The target is a small protein from Hyphomicrobiales bacteria that contains a DUF1508 domain.

Target sequence: MVPDQNCVEFIFQREGAAKPMYKFEIYQDKAGEFRFRFKASNGETMFVSEGYKAKASAIHAIESIKRNSPGADTVDLSTMTA

The binder is an antibody Fv, numbered sequentially along each chain.

Starting design: VH: QVQLVESGGGVVQPGRSLRLSCAASGFTFSSYGMHWVRQTPDRGLEWVAIIYSVSSLTFYADSVKGRFTISRDNYKNTLYLQMNSLRAEDTAVYFCAREGSEDDSDGYMFYWGQGTLVTVSS VL: DIQMTQSPSTLSASVGDRVTITCRASQSISNNLAWYQQKPGKAPKLLIYKASNLHTGVPSRFSGSGSGTEFTLTISGLQPDDFVTYYCLQNQDEYTFGQGTKVEIK

Co-folded model of the target and the binder:
């Protein structure tokens, strides 16, 4: 089996493939609340929201994530728990 | 202070088109969801459409789907409503309205213009 | 579609009265309801959002209550400027106005 040297080249040579497409998907859960999930371009779910009682609330949460995430702080709490 | 001024209303024959504009000032236009709402004496207020600020999602009332298009130009601070295939029942005063704060999850129309009259008649 | 039924259509009252206006939703909308006031020839003005939250600058004689399918707007001690039309609005899924309630001087 050939090592990952060729995999690095193929990563940069993915011309003509389906374009990467990150997306938010809004849906209703069994309780009728609105939720969204964020999907990576490979289709993997990166996270799922809590439930919202109004669809507009779910959409505004998505809007806020899009607006504020580039400037959001990252805090590593894994070193603060006993 | 927030100001919204609608224009482009007038008298037009059924089947024709009209484009409404809403000029916005006194706030960062690109940060807010924007609505169109219309009103007649006999039917009262009817929500028409929304365009969101970041995602550019649009939603329409069933009565206008496929005929009306909401859009925005953030450089001109202007909201638009393109109305095609106009019908007599589209006769109304058309208001534009802005949602609350940009991070507000309420989804309510906090500020309104004074409206522009559209009359669709033969 | 979520339908909103507002009652009464017309309400007669005197200055100083306490009045209530009711909106009923065709399905549960939780607290996703607003109340608007509209004076003749003017744009609507937000009074109450999320069923009970008073919008900034709105007099405290206005209050809202309810959740689920039944909601009320209460005006305690009617003033001359309050004899106008009121609308409810649901925003749980898209937007639907009630048909309005005109408050008239007796």
């Amino acid at each position: 089996m050939v090592p990952d040297q060729n995999c690095v080249e193929f990563i940069f040579q993915r011309e003509g493939a389906a374009k990467p497409m990150y997306k938010f998907e809004i849906y209703q859960d069994k309780a009728g609340e609105f939720r969204f999930r964020f999907k990576a371009s490979n289709g993997e779910t990166m996270f799922v929201s809590e439930g919202y009682k109004a669809k507009a609330s779910a959409i505004h949460a998505i809007e806020s994530i899009k607006r504020n995430s580039p400037g959001a702080d990252t805090v590593d709490l894994s070193t603060m728990t006993a | 202070q927030v100001q919204l001024v609608e224009s482009g209303g007038g008298v037009v024959q059924p089947g024709r088109s009209l484009r409404l504009s809403c000029a916005a000032s006194g706030f960062t236009f690109s940060s807010y969801g924007m609505h169109w709402v219309r009103q007649t004496p006999d039917r009262g207020l009817e929500w028409v459409a929304i365009i969101y600020s970041v995602s550019s999602l649009t939603f329409y009332a069933d009565s206008v789907k496929g005929r009306f298009t909401i859009s925005r130009d953030n450089y001109k601070n202007t909201l638009y409503l393109q109305m095609n295939s106009l019908r007599a029942e589209d006769t109304a005063v058309y208001f534009c309205a802005r949602e609350g704060s940009e991070d507000d999850s309420d989804g309510y129309m906090f500020y309104w213009g004074q409206g522009t009259l559209v009359t669709v008649s033969s | 579609d979520i339908q909103m039924t507002q009652s009464p259509s017309t309400l007669s009252a005197s200055v100083g009265d306490r009045v209530t206006i009711t909106c009923r939703a065709s399905q549960s909308i939780s607290n996703n309801l607003a109340w608007y006031q509209q004076k003749p020839g003017k744009a609507p003005k937000l009074l109450i959002y999320k069923a009970s939250n008073l919008h900034t600058g709105v007099p405290s004689r206005f209050s809202g209550s309810g959740s689920g399918t039944e909601f009320t707007l209460t005006i305690s001690g009617l003033q001359p400027d309050d004899f106008v039309t009121y609308y409810c609005l649901q925003n749980q899924d898209e937007y639907t106005f009630g048909q309005g309630t005109k408050v008239e001087i007796k």

The site centres on a helical stretch of the target from K55 to R67, along with the preceding loop residues K53 and A54 and the strand residue F34. In the starting design, the heavy chain meets target I59, H60, E63, K66 and R67, mostly through CDR-H2, while the light chain covers target F34 and K53 to K55.

Nothing here was measured in a lab: every structure and every outcome is a computer prediction. Each variant is built on and compared with the baseline, the best design up to that point.

## Variant 1: the two CDR3 loops

Does heavy-chain G100S + E102D, with light-chain Q92P, weaken or strengthen predicted binding? It weakens it sharply, and the starting design remains the baseline.

Neither heavy-chain position has a steady target contact beforehand, whereas light-chain Q92 in CDR-L3 forms a backbone-to-backbone hydrogen bond with target K55. The variant cannot be placed on the target with confidence. Proline restricts the backbone and has no amide hydrogen, so it may disturb that pairing, although losing a flexible glycine could also reshape CDR-H3.

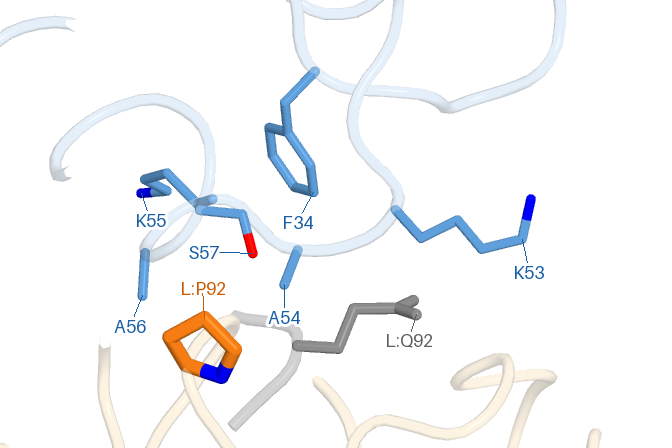
Light-chain Q92P, laid onto the earlier pose near target F34 and K53 to S57, with the old side chain gray, the new one orange and target residues blue. Here and below, any dashes link polar atoms that lie close in one sampled model; the text follows the consensus of the predictions, so the two can differ.

## Variant 2: the middle of CDR-H3

Is heavy-chain D103L + D104A + S105D neutral for predicted binding? Yes, about neutral, so the baseline stays.

The original aspartates have no steady contacts, and S105 only grazes target H60. Afterwards, the backbone of L103 hydrogen-bonds to target H60, that of A104 bonds to target S57 and H60, and D105 brushes target S57. New hydrogen bonds need not bring a gain, perhaps because they replace bonds to water.

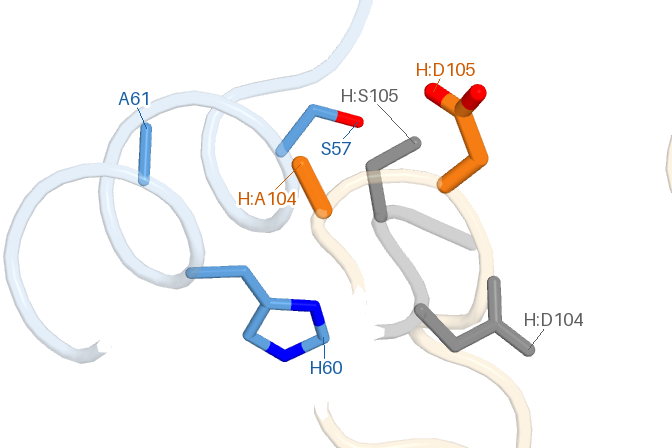
Heavy-chain D104A + S105D near target S57, H60 and A61, with the old binder laid onto the new pose.

## Variant 3: heavy-chain 53

After heavy-chain S53F, is the binder expected to hold the target more or less tightly? More tightly, it seems, and this becomes the baseline.

The serine, in CDR-H2, hydrogen-bonds to target E63 and R67. Phenylalanine gives up those side-chain bonds, keeps the backbone bond to E63 and packs against target H60, E63 and R67. Even charged residues offer rings, carbon chains or flat groups to lie against, and covering these appears to be worth more than the serine's bonds.

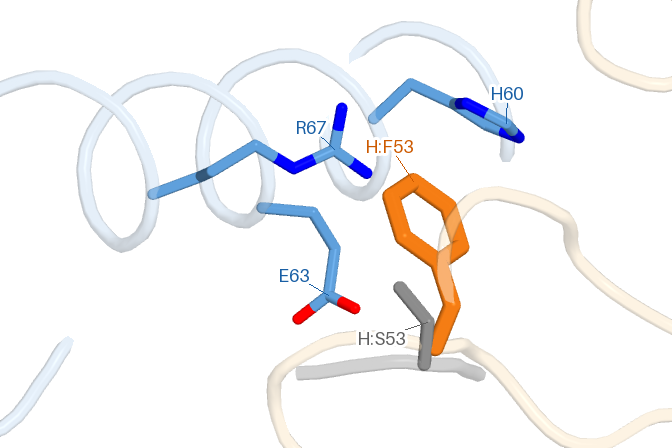
Heavy-chain S53F beside target H60, E63 and R67.

## Variant 4: heavy-chain 52

Does heavy-chain Y52L strengthen or weaken the modelled complex? It weakens it greatly and is dropped.

Y52 in CDR-H2 rests against target I59, H60 and E63. With leucine, no reliable binding arrangement emerges. Since this is the only change, hydrophobicity alone is evidently not enough here. The shorter, branched side chain probably cannot replace the tyrosine's broad ring against the helix.

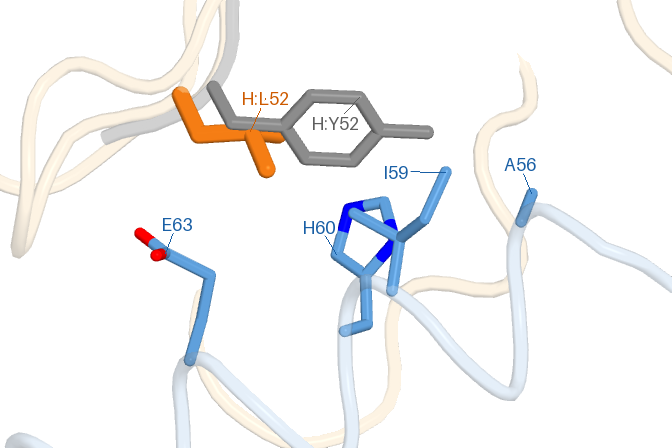
Heavy-chain Y52L beside target A56, I59, H60 and E63.

## Variant 5: a serine and two acids

Is predicted binding better after heavy-chain F53S + E102D, with light-chain E94D? No, it is worse, and the baseline keeps F53.

Serine regains its hydrogen bonds to target E63 and R67 but loses the ring's packing. The two shortened acids have no steady target contact before or after. Variant 3 already compares serine and phenylalanine alone, so the reversal at position 53 is the likely cause.

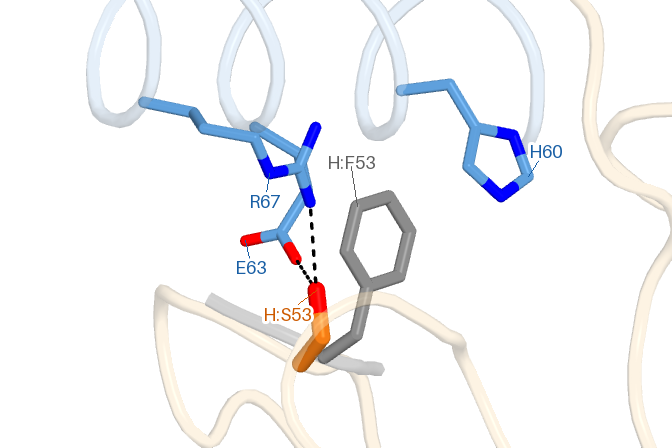
Heavy-chain F53S beside target H60, E63 and R67.

## Variant 6: an amide in CDR-H2

Does heavy-chain F53N weaken or strengthen predicted binding? It weakens it, so F53 stays.

Asparagine keeps only the backbone bond to target E63. It provides neither the phenylalanine's packing on target H60, E63 and R67 nor the serine's side-chain bonds. A small polar group seems a poor match for this patch, however polar the patch looks.

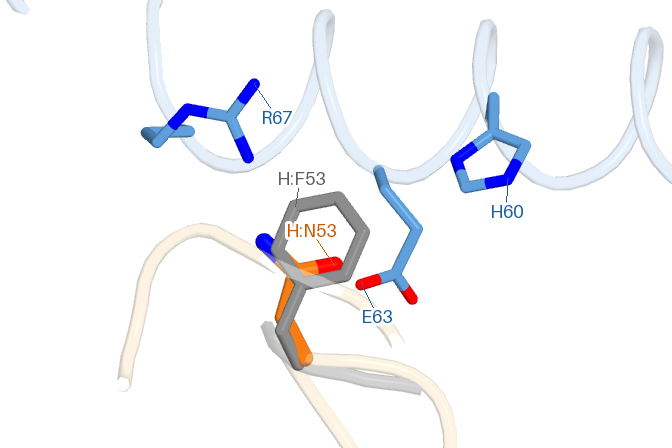
Heavy-chain F53N beside target H60, E63 and R67.

## Variant 7: heavy-chain 31 and 57

Is heavy-chain S31G + L57Y a neutral change in the model? No, it is detrimental and is not kept.

Position 31 in CDR-H1 only skims target R67, as serine or glycine. In CDR-H2, the baseline's L57 lightly touches target I59, while tyrosine packs against it and hydrogen-bonds to target K66. The contacts look richer, so they do not explain the loss, and neither change can be singled out.

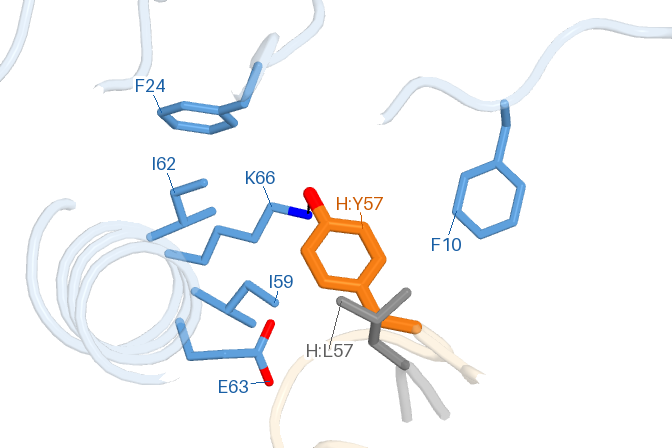
Heavy-chain L57Y with target F10, F24, I59, I62, E63 and K66.

## Variant 8: one heavy-chain and two light-chain sites

After heavy-chain F59W, with light-chain N32K + D93H, is the binder expected to hold on more or less tightly? Far less tightly, it seems, and the baseline stands.

Heavy-chain F59 packs on target I59. Light-chain N32 in CDR-L1 hydrogen-bonds to the backbone of target K53 and lies against A54, while light-chain D93 packs on target F34 and forms a salt bridge with K55. The variant has no dependable pose. Removing an acid and adding a lysine near two target lysines could be unfavorable, but so could the bulk of tryptophan.

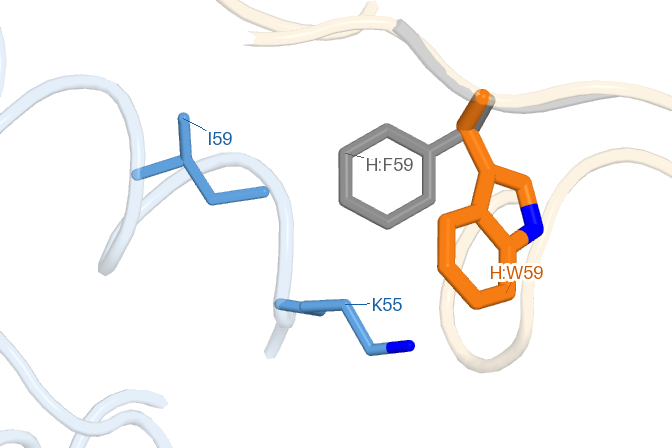
Heavy-chain F59W near target K55 and I59, laid onto the earlier pose.

## Variant 9: CDR-H2 and CDR-L3

Does heavy-chain F53S + V54G, with light-chain Q92W, strengthen or weaken the modelled complex? It weakens it greatly, and all three are dropped.

The changes remove the F53 ring and the V54 side chain, which packs on target E63 and R67. They also put a bulky ring where light-chain Q92 pairs with the backbone of target K55. The model finds no convincing fit. Lost packing on the helix plausibly contributes, leaving the tryptophan's own effect unknown.

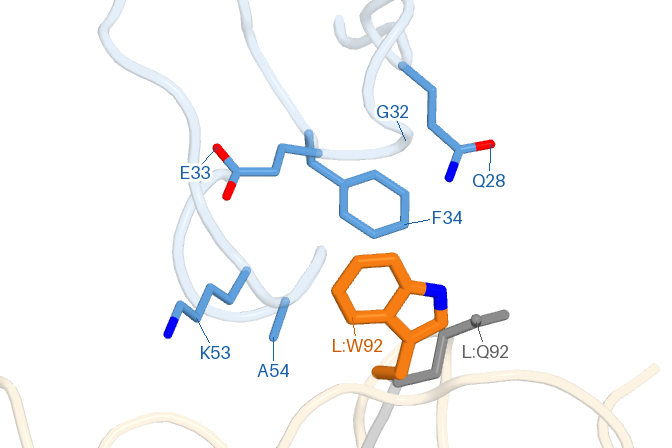
Light-chain Q92W near target Q28, G32, E33, F34, K53 and A54.

## Variant 10: heavy-chain 54 and light-chain 92

Is predicted binding better after heavy-chain V54Y with light-chain Q92R? Yes, and both enter the baseline.

Tyrosine keeps the valine's backbone bond to target E63 and its packing on E63 and R67, and also covers K66. Arginine preserves the backbone pairing with target K55, and its long side chain hydrogen-bonds to target Q28 and the backbone of G32 while lying against F34. Heavy-chain F53 loses its backbone bond to E63. Both changes extend the interface, so either or both may supply the gain.

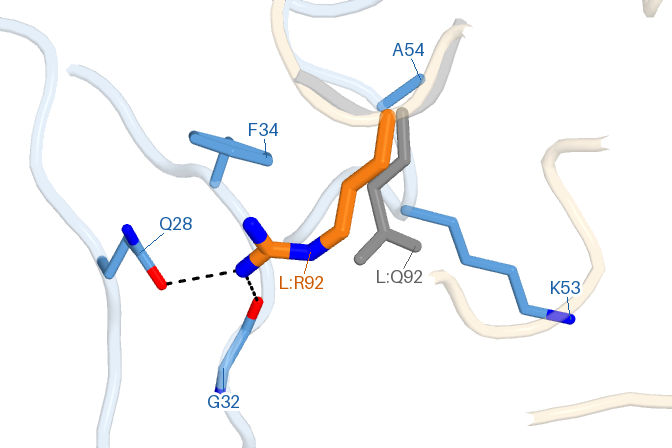
Light-chain Q92R near target Q28, G32, F34, K53 and A54.

## Variant 11: glycine in CDR-H2

Does heavy-chain Y54G weaken or strengthen predicted binding? It weakens it, so Y54 stays.

Glycine retains the backbone bond to target E63, but the packing on E63, K66 and R67 disappears. This suggests that the side chain contributes, though it does not show that tyrosine beats valine.

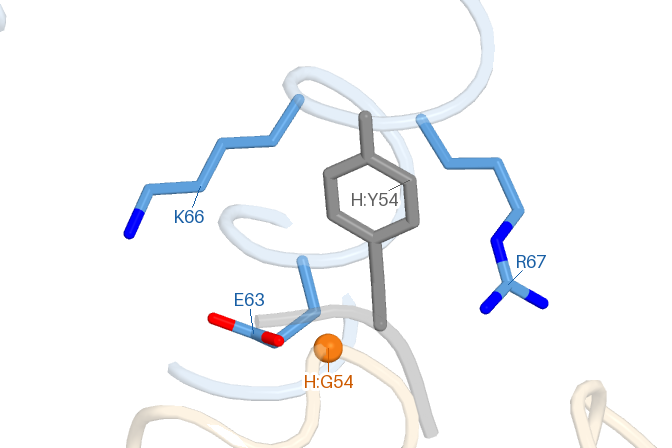
Heavy-chain Y54G beside target E63, K66 and R67.

## Variant 12: CDR-H1 and the light chain

Is heavy-chain S31D, with light-chain N53T + E94D, neutral for predicted binding? No, it is beneficial, and all three are carried forward.

Where heavy-chain S31 merely grazes target R67, aspartate forms a salt bridge with it. The two light-chain positions have no steady target contact before or after, though light-chain D93 now also packs on target K55. The new charge pair is the most direct explanation, but it is not tested alone.

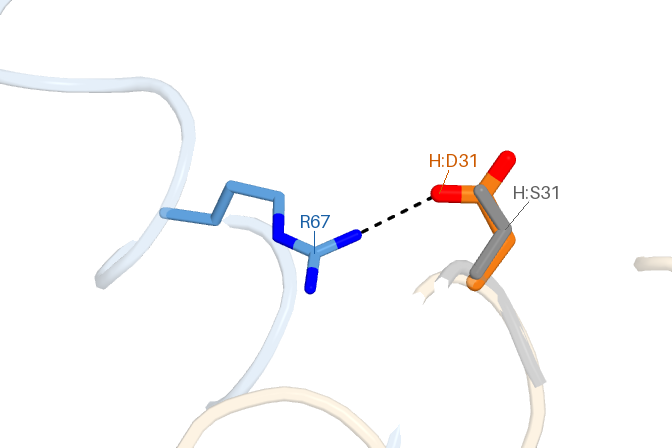
Heavy-chain S31D beside target R67.

## Variant 13: CDR-H2 and CDR-H3

After heavy-chain F53N + Y54R + D106E, is the binder expected to grip more or less tightly? Much less tightly, it seems, so the baseline is unchanged.

In the baseline, F53 and Y54 together cover target H60, E63, S64, K66 and R67, and D106 in CDR-H3 packs against and hydrogen-bonds to target S57. The variant yields no trustworthy pose. F53N is already unfavorable alone, and arginine near target K66 and R67 may add repulsion. The longer acid's share is unclear.

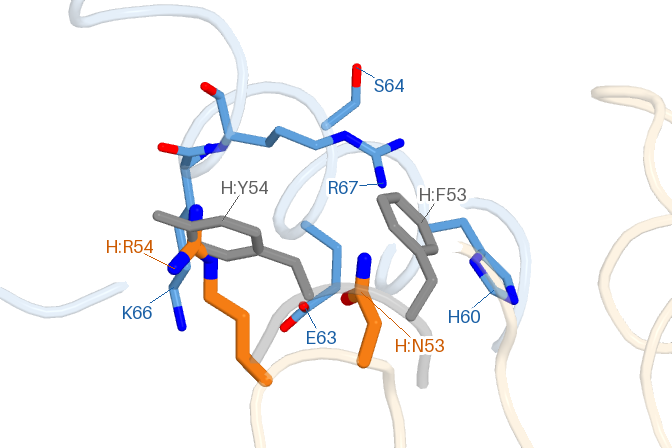
Heavy-chain Y54R + F53N near target H60, E63, S64, K66 and R67.

## Variant 14: position 54 in a new background

With D31 now present, does heavy-chain Y54G strengthen or weaken the modelled complex? It weakens it again and is set aside.

The backbone bond to target E63 survives, while the packing on E63, K66 and R67 is lost. Heavy-chain D106 also switches its hydrogen bond from target S57 to H60. The same result in two backgrounds supports a role for side-chain packing here.

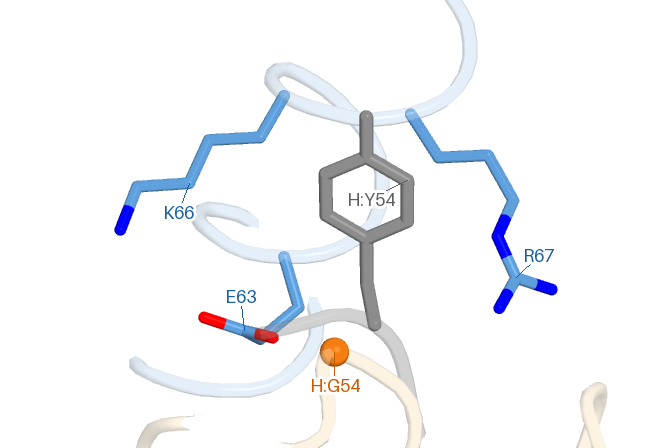
Heavy-chain Y54G beside target E63, K66 and R67.

## Variant 15: the three heavy-chain loops

Is predicted binding better after heavy-chain D31E + F53Y + D106W? No, it is worse, and the baseline holds.

E31 keeps the salt bridge to target R67. Y53 still packs on target H60 and E63, but loses the phenylalanine's packing on S64 and R67 and its backbone bond to R67. W106 leaves target S57 to lie against H60. Heavy-chain S30 also loses its backbone bond to R67, and light-chain D93 its packing on K55. A looser hold around R67 may matter, but no change is isolated.

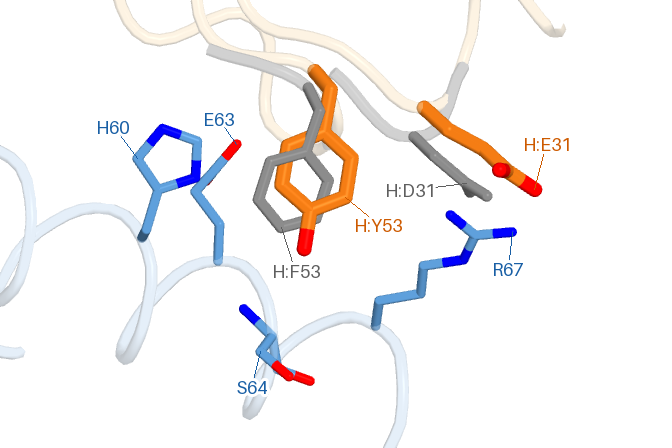
Heavy-chain F53Y + D31E near target H60, E63, S64 and R67.

## What this target wants

The best design is variant 12, which carries heavy-chain S31D + S53F + V54Y and light-chain N53T + Q92R + E94D. It is predicted to bind far better than the start, with moderate confidence in the modelled interface.

Final design: VH: QVQLVESGGGVVQPGRSLRLSCAASGFTFSDYGMHWVRQTPDRGLEWVAIIYFYSSLTFYADSVKGRFTISRDNYKNTLYLQMNSLRAEDTAVYFCAREGSEDDSDGYMFYWGQGTLVTVSS VL: DIQMTQSPSTLSASVGDRVTITCRASQSISNNLAWYQQKPGKAPKLLIYKASTLHTGVPSRFSGSGSGTEFTLTISGLQPDDFVTYYCLQNRDDYTFGQGTKVEIK

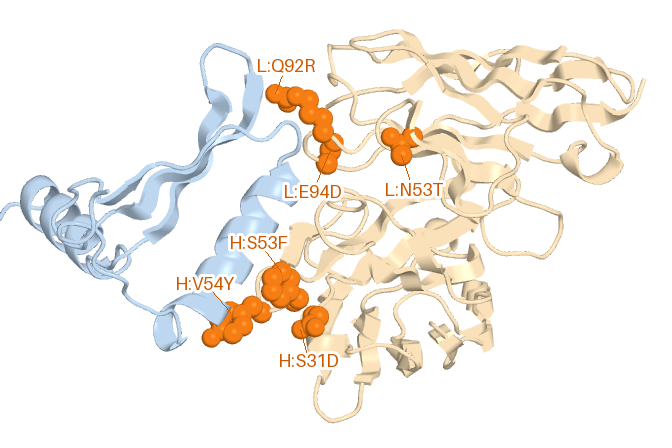
The whole final complex, with the target pale blue, the binder pale orange and side chains that differ from the start as orange spheres.

The predictions favor aromatic side chains at heavy-chain 52, 53 and 54, spread along the target helix from I59 to R67, with the clearest evidence for Y52 and F53. Around them, the best design keeps heavy-chain F59 on target I59, an acid at heavy-chain 31 facing R67, and hydrogen bonds from heavy-chain S55, E99 and D106 to target E63, H60 and S57, respectively.

On the light chain, the favored arrangement has a long, hydrogen-bonding arginine at 92 reaching target Q28, G32 and F34, an acid at 93 pairing with K55, and an amide at 32 meeting the K53 backbone. These are never tested singly.

The predictions argue against leucine at heavy-chain 52, small polar residues at 53 and glycine at 54. More tentatively, they discourage proline at light-chain 92 and new positive charges beside the target's lysines and R67. Above all, they favor keeping the helix well covered over simply adding hydrogen bonds.